# Side-chain swaps in a minibinder against an acyl-CoA thioesterase

The target is an acyl-CoA thioesterase from Xanthomonas campestris pv. translucens, possibly a single domain of it: MIRAFFKGGSIEGDTDFIFGSGVAVFSGSSIRYTAERRGASSGGVIFAPSTRPGSGYGFLAVASSFDAVGGAAANTVSLGRAWDESVGSLSNYVNGSSPNGKVVIRESSLGVHVRKSAPWNASTVGRPYCSSGCTQSANRFYEYANSGAGSAD

The starting design is a 94-residue minibinder: GGFLIVANGEFSKDGKTNTDGIHVFMFDGKVNLYEELKDKYEIKSIKIFPIDEDDHSSAEVKLVLTDKKTKKKYLATYFVTKKDAELLSIKEIN

Backbone model:
Amino acid sequence: MIRAFFKGGSIEGDTDFIFGSGVAVFSGSSIRYTAERRGASSGGVIFAPSTRPGSGYGFLAVASSFDAVGGAAANTVSLGRAWDESVGSLSNYVNGSSPNGKVVIRESSLGVHVRKSAPWNASTVGRPYCSSGCTQSANRFYEYANSGAGSAD
Amino acid sequence: GGFLIVANGEFSKDGKTNTDGIHVFMFDGKVNLYEELKDKYEIKSIKIFPIDEDDHSSAEVKLVLTDKKTKKKYLATYFVTKKDAELLSIKEIN
Repeated sequence: MIRAFFKGGSIEGDTDFIFGSGVAVFSGSSIRYTAERRGASSGGVIFAPSTRPGSGYGFLAVASSFDAVGGAAANTVSLGRAWDESVGSLSNYVNGSSPNGKVVIRESSLGVHVRKSAPWNASTVGRPYCSSGCTQSANRFYEYANSGAGSAD
Repeated sequence: GGFLIVANGEFSKDGKTNTDGIHVFMFDGKVNLYEELKDKYEIKSIKIFPIDEDDHSSAEVKLVLTDKKTKKKYLATYFVTKKDAELLSIKEIN
């Protein structure tokens, strides 16, 4: 399992450009969406975690800035989505062994490109997927104390 | 599974710190463009364009490079998979 810490620096891409089952912290980093490939209104998703269900950690962004280039329109980019890596379909999902993605974004500035009122992709609703015995509040996609035009905080 | 993190700045992994360049980690670190390029080039920027949103098996990665000796700048495009990174093009830019 990869565990990484990024201090400062910049990361740029379009949809799902920060993905996987690793654990990573972005502290004081520039996290930049570019619309140059997908166009101004298509949007995308920044994080696509496939975090292991037994891991208490996934992706964390703290004191970071989320901005956009390439003409990205307002309200088009989601902060994250759940990625059920190698599961194929929900009928194959096994609670406790299938991925349960986690992203925390805190104390960061969120640009106007971020979907302010619905910043997490619909795939995060009701996660982890579970047919029985799960709680309704089990998803692990959080934002706290953020600022900027894309923040509902 | 797939894992891609790219940063320009200070980076620490497994107790080792690197303060130069951009690191591309695909598929649990099996592809590392920084290690392939660091002797000749300074990596100035990176853009990551995943190709298969459902599988994350590949991405186009575009790098702006400065040759450490000549100071000439290049735009390099790689096709990156879980096994390797294939250079698709490299062009001198201003």

The site combines exposed strand backbone, around target Phe5 to Lys7 and Ser10 to Glu12, with aromatic side chains (Phe6, Phe17, Phe19, Trp83) and charged ones (Asp16, Glu36, Arg37, Arg38, Glu85). The binder meets it with its amino-terminal segment, two strands and the loop following the second strand.

All structures and binding changes here are computed from modelled interfaces, and none is measured. Each candidate is built on and compared with the template, the best design up to that point. Swaps always refer to the binder.

## The paired strands

Candidate L4I/I5V/N8T/I46K scores below the template. Binder residue 4 still lies against target Phe19 but loses its backbone hydrogen bond to it, and binder Glu53 leaves target Thr15. Thr8 and Lys46 of the binder add hydrogen bonds to the backbone of target Ser10, apparently without compensating. The starting design remains the template.

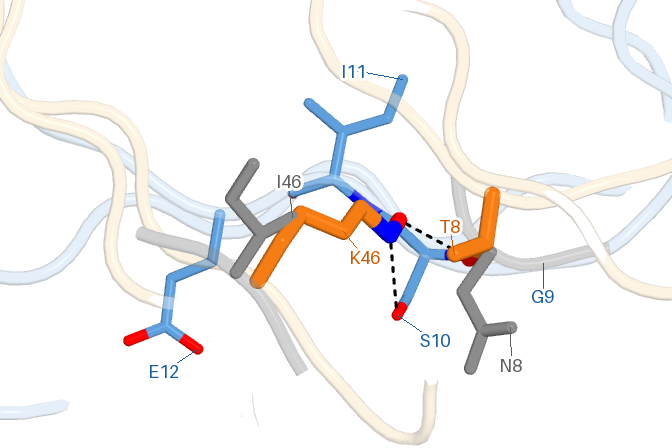
N8T and I46K near target Ser10 and Glu12, with old side chains in gray, new ones in orange and target residues in blue. In every panel, a dashed line is a polar contact in that particular model; only those that persist from model to model count as bonds in the text.

G1E/F11L/I48L/F49R is predicted to be strongly deleterious, and no reliable complex emerges. In the template, binder Ile48 pairs with the backbone of target Glu12 and Asp14, while binder Phe49 rests against target Asp14, Thr34, Glu36 and Arg37. Arginine at 49 would replace a flat ring with a positive charge beside target Arg37, one plausible cause.

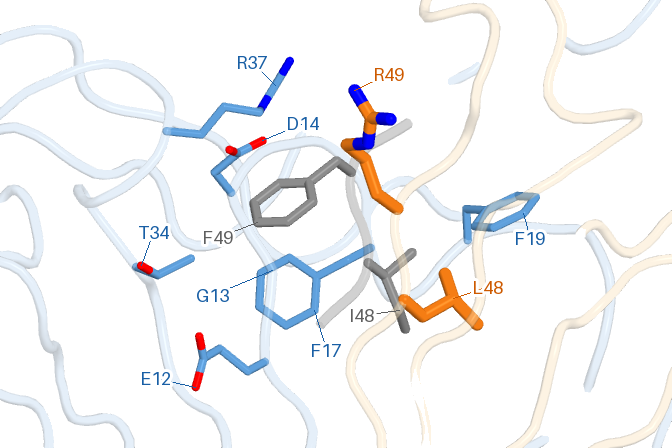
I48L and F49R beside target Asp14, Phe17, Thr34 and Arg37.

V6W/N8M/E10W/F11W is predicted to be neutral and is not kept. Binder Trp10 covers target Phe5 and Lys7 and moves its backbone pairing from Lys7 to Phe6. Meanwhile, binder residues 8 and 12 lose their backbone bonds, and Trp11 no longer reaches target Phe6. Added aromatic surface may simply offset poorer strand pairing.

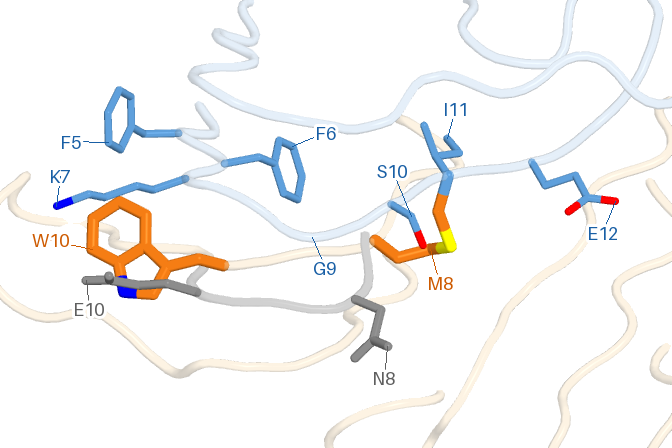
E10W and N8M along target Phe5, Lys7 and Ser10.

## The amino terminus and first strand

G1S/F11I/K13Y/D55T is a better predicted binder and becomes the template. Binder Gly1 only grazes target Glu85, whereas serine, with its hydroxyl, forms a hydrogen bond to it. Binder Ile11 gives up target Ala4 but keeps Phe6, and its branched side chain suits a strand. Tyr13 and Thr55 of the binder make only marginal contact. The new bond is an attractive explanation, though it is not tested alone.

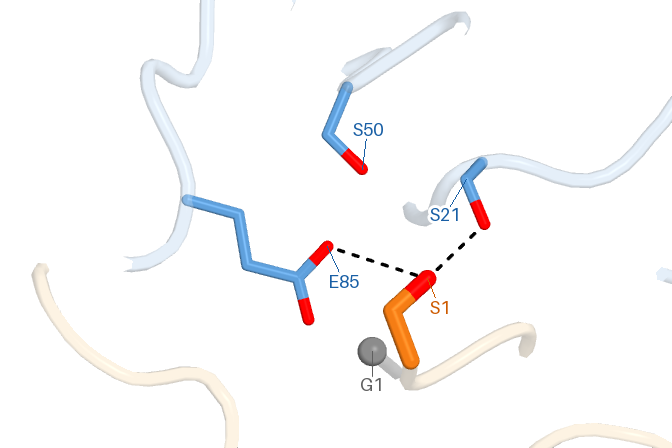
G1S with target Ser21, Ser50 and Glu85.

The calculation is indifferent to F3M/I11V/S12N/G29R, so the template stands. Binder Met3 keeps target Ile2 and Gly22, trading Gly20 for Ala24 and Phe59. Binder Val11 still meets target Phe6, and Asn12 retains the backbone bond to target Phe5. These positions seem tolerant when hydrophobic contact and pairing survive.

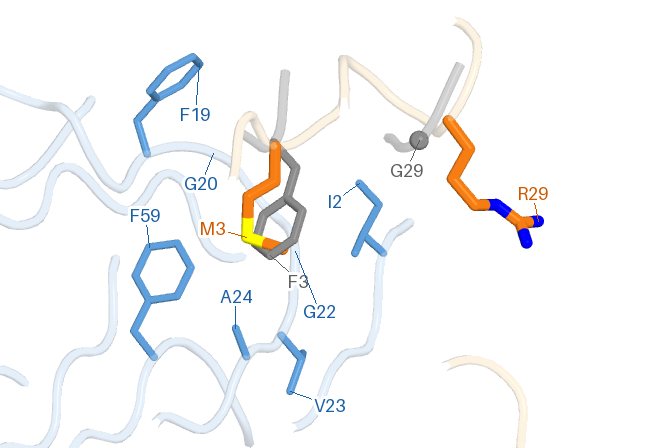
F3M and G29R near target Ile2, Gly22, Ala24 and Phe59.

G9P/S12G/F27S/I51V scores far below the template. Binder Pro9 gains contact with target Phe5 and Phe6, but the backbone bonds from binder residues 8, 10 and 12 disappear, as does the contact of binder Ile11 with Phe6. Binder residue 27 also leaves target Phe19. Proline lacks an amide hydrogen and glycine is very flexible, so both could undermine this strand.

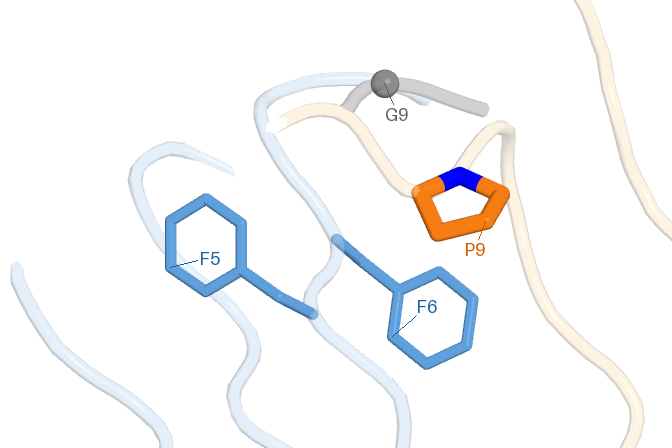
G9P beside target Phe5 and Phe6, with the old binder laid onto the new pose.

## The second strand and neighboring loops

For S12K/F49N/P50W/H56M, the predicted effect is strongly negative, and the binder cannot be placed with confidence. The swaps remove the binder's Phe49 ring and crowd the spot where its Pro50 meets target Thr15 and Phe17. They also remove binder His56, which hydrogen-bonds to target Asp16 while touching Phe19 and Trp83. Methionine is poorly equipped for that dual polar and aromatic role.

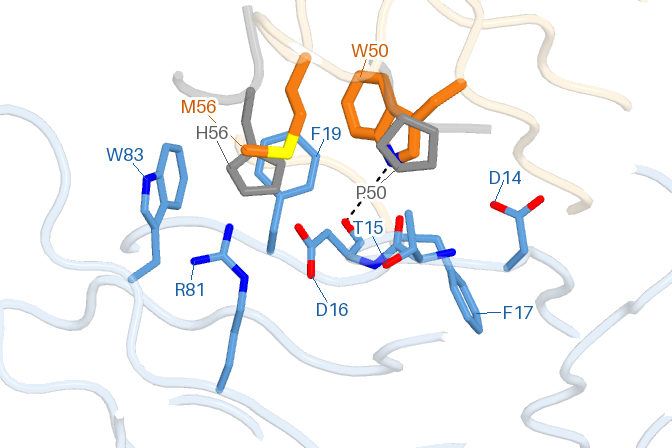
P50W and H56M among target Asp16, Phe17, Phe19 and Trp83.

L4F/I11L/F49P/I51R is heavily disfavored by the calculation, again without a dependable structure. In the template, binder Leu4 and Ile11 touch target Phe19 and Phe6, respectively, and their replacements remain hydrophobic. F49P looks more disruptive, since it removes the ring and puts proline into a paired strand.

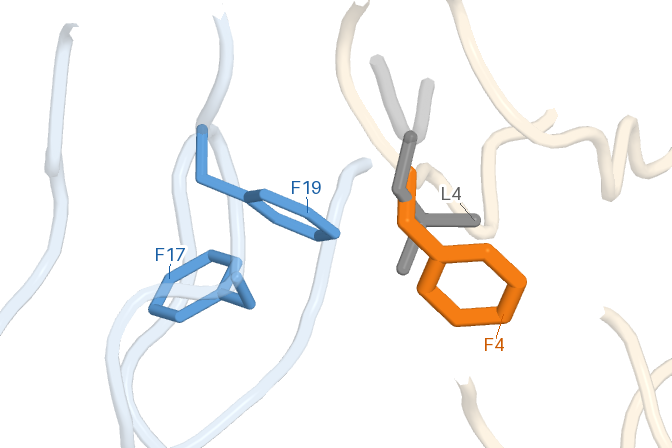
L4F next to target Phe17 and Phe19.

I5A/V6S/D54E/A59L is predicted to be beneficial and is carried forward as the template. Binder Leu59 reaches target Phe19, where alanine had no lasting contact. Binder Ala5 largely withdraws from target Phe6 as Ser6 moves against it, and Glu54 preserves a backbone-mediated bond to target Trp83.

The neighbors adjust too. Binder Phe3 and Ile46 gain backbone bonds to target Phe19 and Glu12, and binder Leu4 reaches target Phe59, while the backbone bonds to target Gly9 and Asp14 lapse. Smaller residues at 5 and 6 may let the segment settle differently, but the credit belongs to the set.

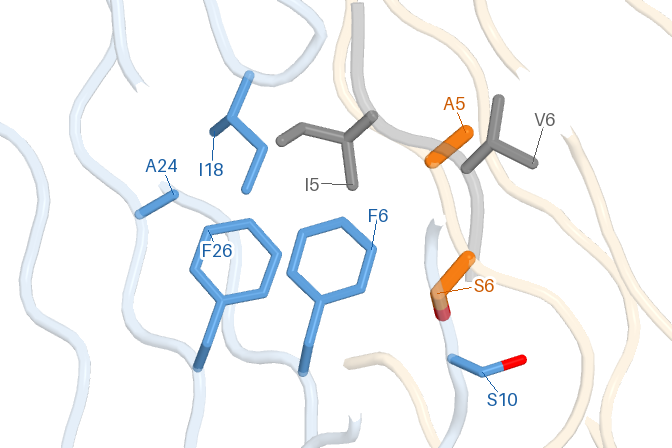
I5A and V6S near target Phe6, Ser10 and Phe26.

S12N/I48K/F49W/E54H is a far poorer predicted binder, with no trustworthy binding mode. S12N has already appeared in a neutral candidate, which points toward the other swaps. Binder Lys48 would bring a charge to where isoleucine lies against target Ile11 and Phe17, and tryptophan may be too large at 49, against target Gly13.

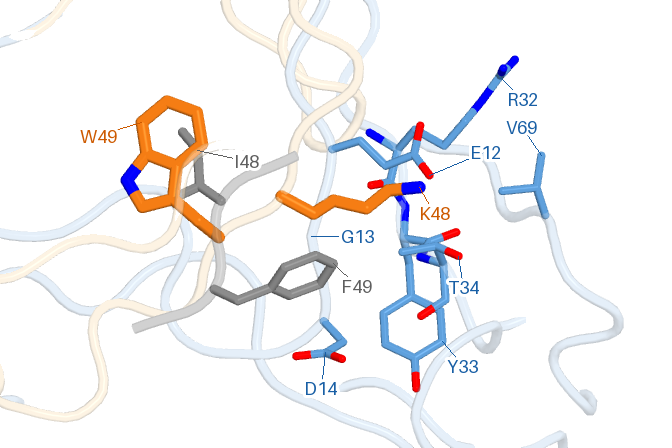
F49W and I48K near target Glu12, Gly13 and Thr34, with the variant laid onto the template's pose.

## The surfaces around target Phe6 and Gly13

The calculation strongly disfavors L4V/A5F/I46V/K47L. The shorter binder Val4 loses target Phe6 and Phe59, and Phe5 of the binder gains nothing firm in return. Binder Leu47 still touches target Glu12 but cannot form lysine's salt bridge to Glu36. The backbone bonds of binder residues 3 and 46 also go, so both halves of the interface appear to loosen.

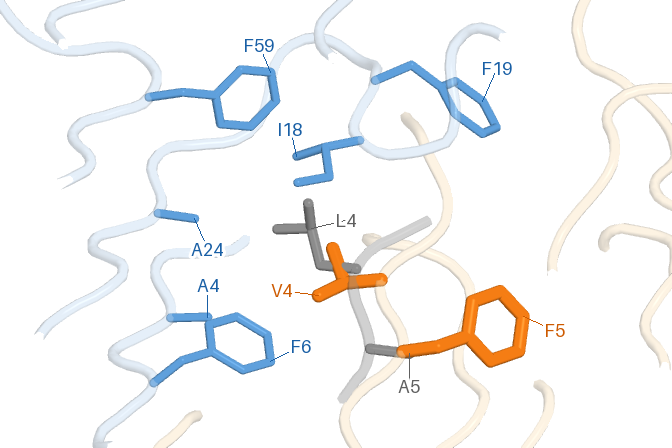
L4V and A5F near target Phe6, Phe19 and Phe59.

L4S/A5S/S6M/F49S scores well below the template, by a large margin, and its placement is unresolved. Small polar serines replace both binder Leu4, which lies against target Phe6 and Phe59, and binder Phe49. Stripping hydrophobic surface from two separate patches is a likely explanation.

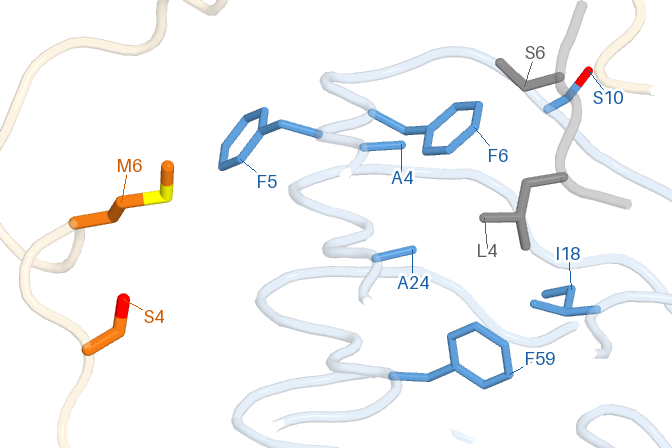
L4S and S6M near target Phe6 and Phe59, with the variant laid onto the template's pose.

The predicted effect of S6G/I46L/F49L/H56E is large and negative. In a different pose, binder Leu49 keeps target Gly13, Asp14 and Arg37 but misses Thr34. Binder Gly6 and Glu56 have no stable partners, the glutamate perhaps being repelled by target Asp16. An extra backbone bond from binder Leu46 to target Ser10 does not rescue the candidate.

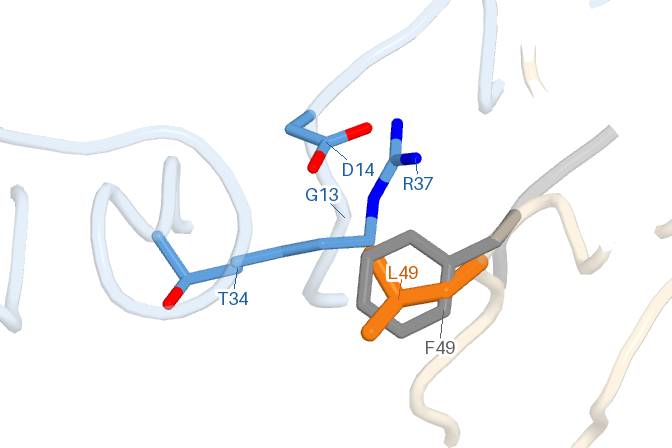
F49L with target Gly13, Asp14, Thr34 and Arg37.

F3R/S12Y/I48F/E53D is predicted to be severely deleterious, leaving no credible complex, even though binder Phe49 is retained. Arginine puts a charge where binder Phe3 meets target Phe19, and a ring at 48 may not fit against target Ile11 and Phe17. Binder Asp53 could also be too short for glutamate's salt bridge to target Arg38.

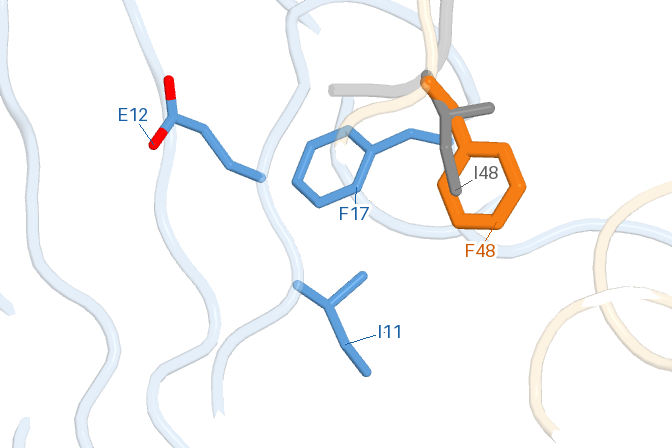
I48F beside target Ile11, Glu12 and Phe17.

S1K/F3H/A7R/F49R is likewise a much poorer predicted binder, with an uncertain placement. Template Ser1 hydrogen-bonds to target Ser21 and Glu85, and template Ala7 pairs with target Ser10. Lysine might suit Glu85, but the candidate also makes binder position 3 more polar and again sets arginine beside target Arg37.

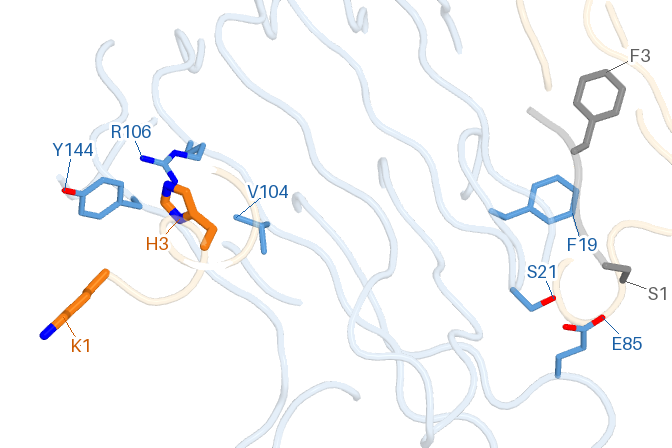
F3H and S1K near target Phe19, Ser21 and Glu85, with the variant laid onto the template's pose.

F3I/L4A/A7L/F49L is strongly disfavored by the calculation. The binder shifts: its Ile3 moves from target Phe19 to Phe5, its Ala4 loses target Phe6 and Phe59, and its Leu49 holds only target Gly13 and Arg37. New contacts, including binder Leu7 with target Lys102, accompany lost backbone bonds to target Lys7, Ser10 and Ser21. Hydrophobicity alone seems insufficient to hold the original fit.

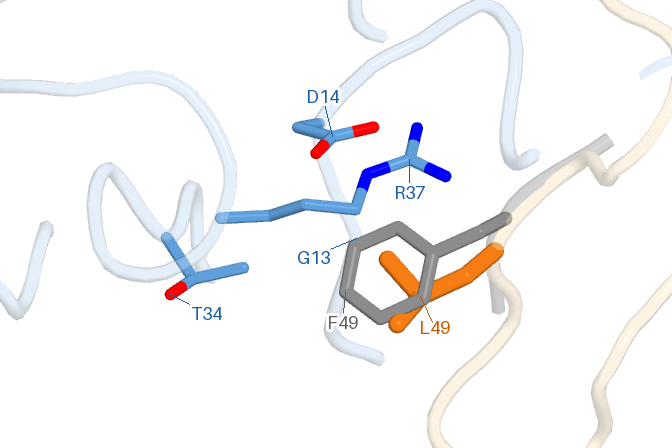
F49L against target Gly13 and Arg37, with Asp14 and Thr34 also drawn.

## The interface as a whole

The best design carries G1S/F11I/K13Y/D55T together with I5A/V6S/D54E/A59L. It scores far above the starting design, and its modelled interface is confident.

Its sequence is: SGFLASANGEISYDGKTNTDGIHVFMFDGKVNLYEELKDKYEIKSIKIFPIDEETHSSLEVKLVLTDKKTKKKYLATYFVTKKDAELLSIKEIN

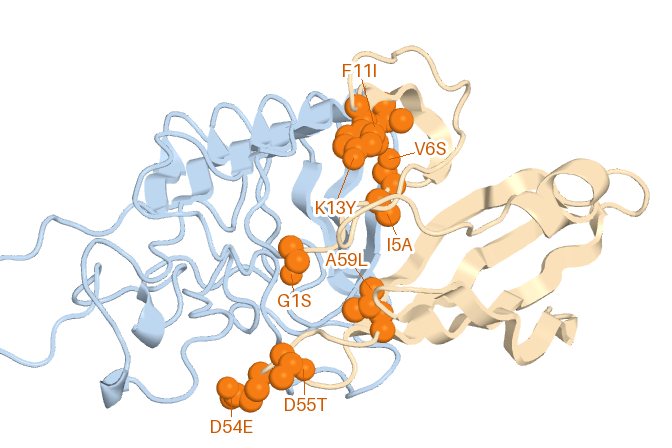
The final complex, with the target in pale blue, the binder in pale orange and side chains that differ from the start as orange spheres.

The predictions favor a binder that pairs with the target's backbone, through binder residues 7, 10 and 12 on one side and 46 and 48 on the other, with residues 1 and 3 bonding to target Ser21 and Phe19. Proline and glycine are best not introduced into these strands.

Among binder side chains, they favor Phe49 against target Gly13, Asp14, Thr34 and Arg37, Ile48 against target Ile11 and Phe17, and Leu4 against target Phe6 and Phe59. Every candidate altering one of these scores lower, although always with other swaps present. Binder positions 3 and 11 accept some variety of hydrophobic residues. The favored design also has small residues at 5 and 6, and Leu59 against target Phe19.

The preferred polar pairs are binder Ser1 with target Glu85, Lys47 with Glu36, Glu53 with Arg38, and His56 with Asp16. The calculations argue against placing charge on the hydrophobic patches, shrinking Leu4, replacing Phe49, or adding bulk at the expense of backbone pairing.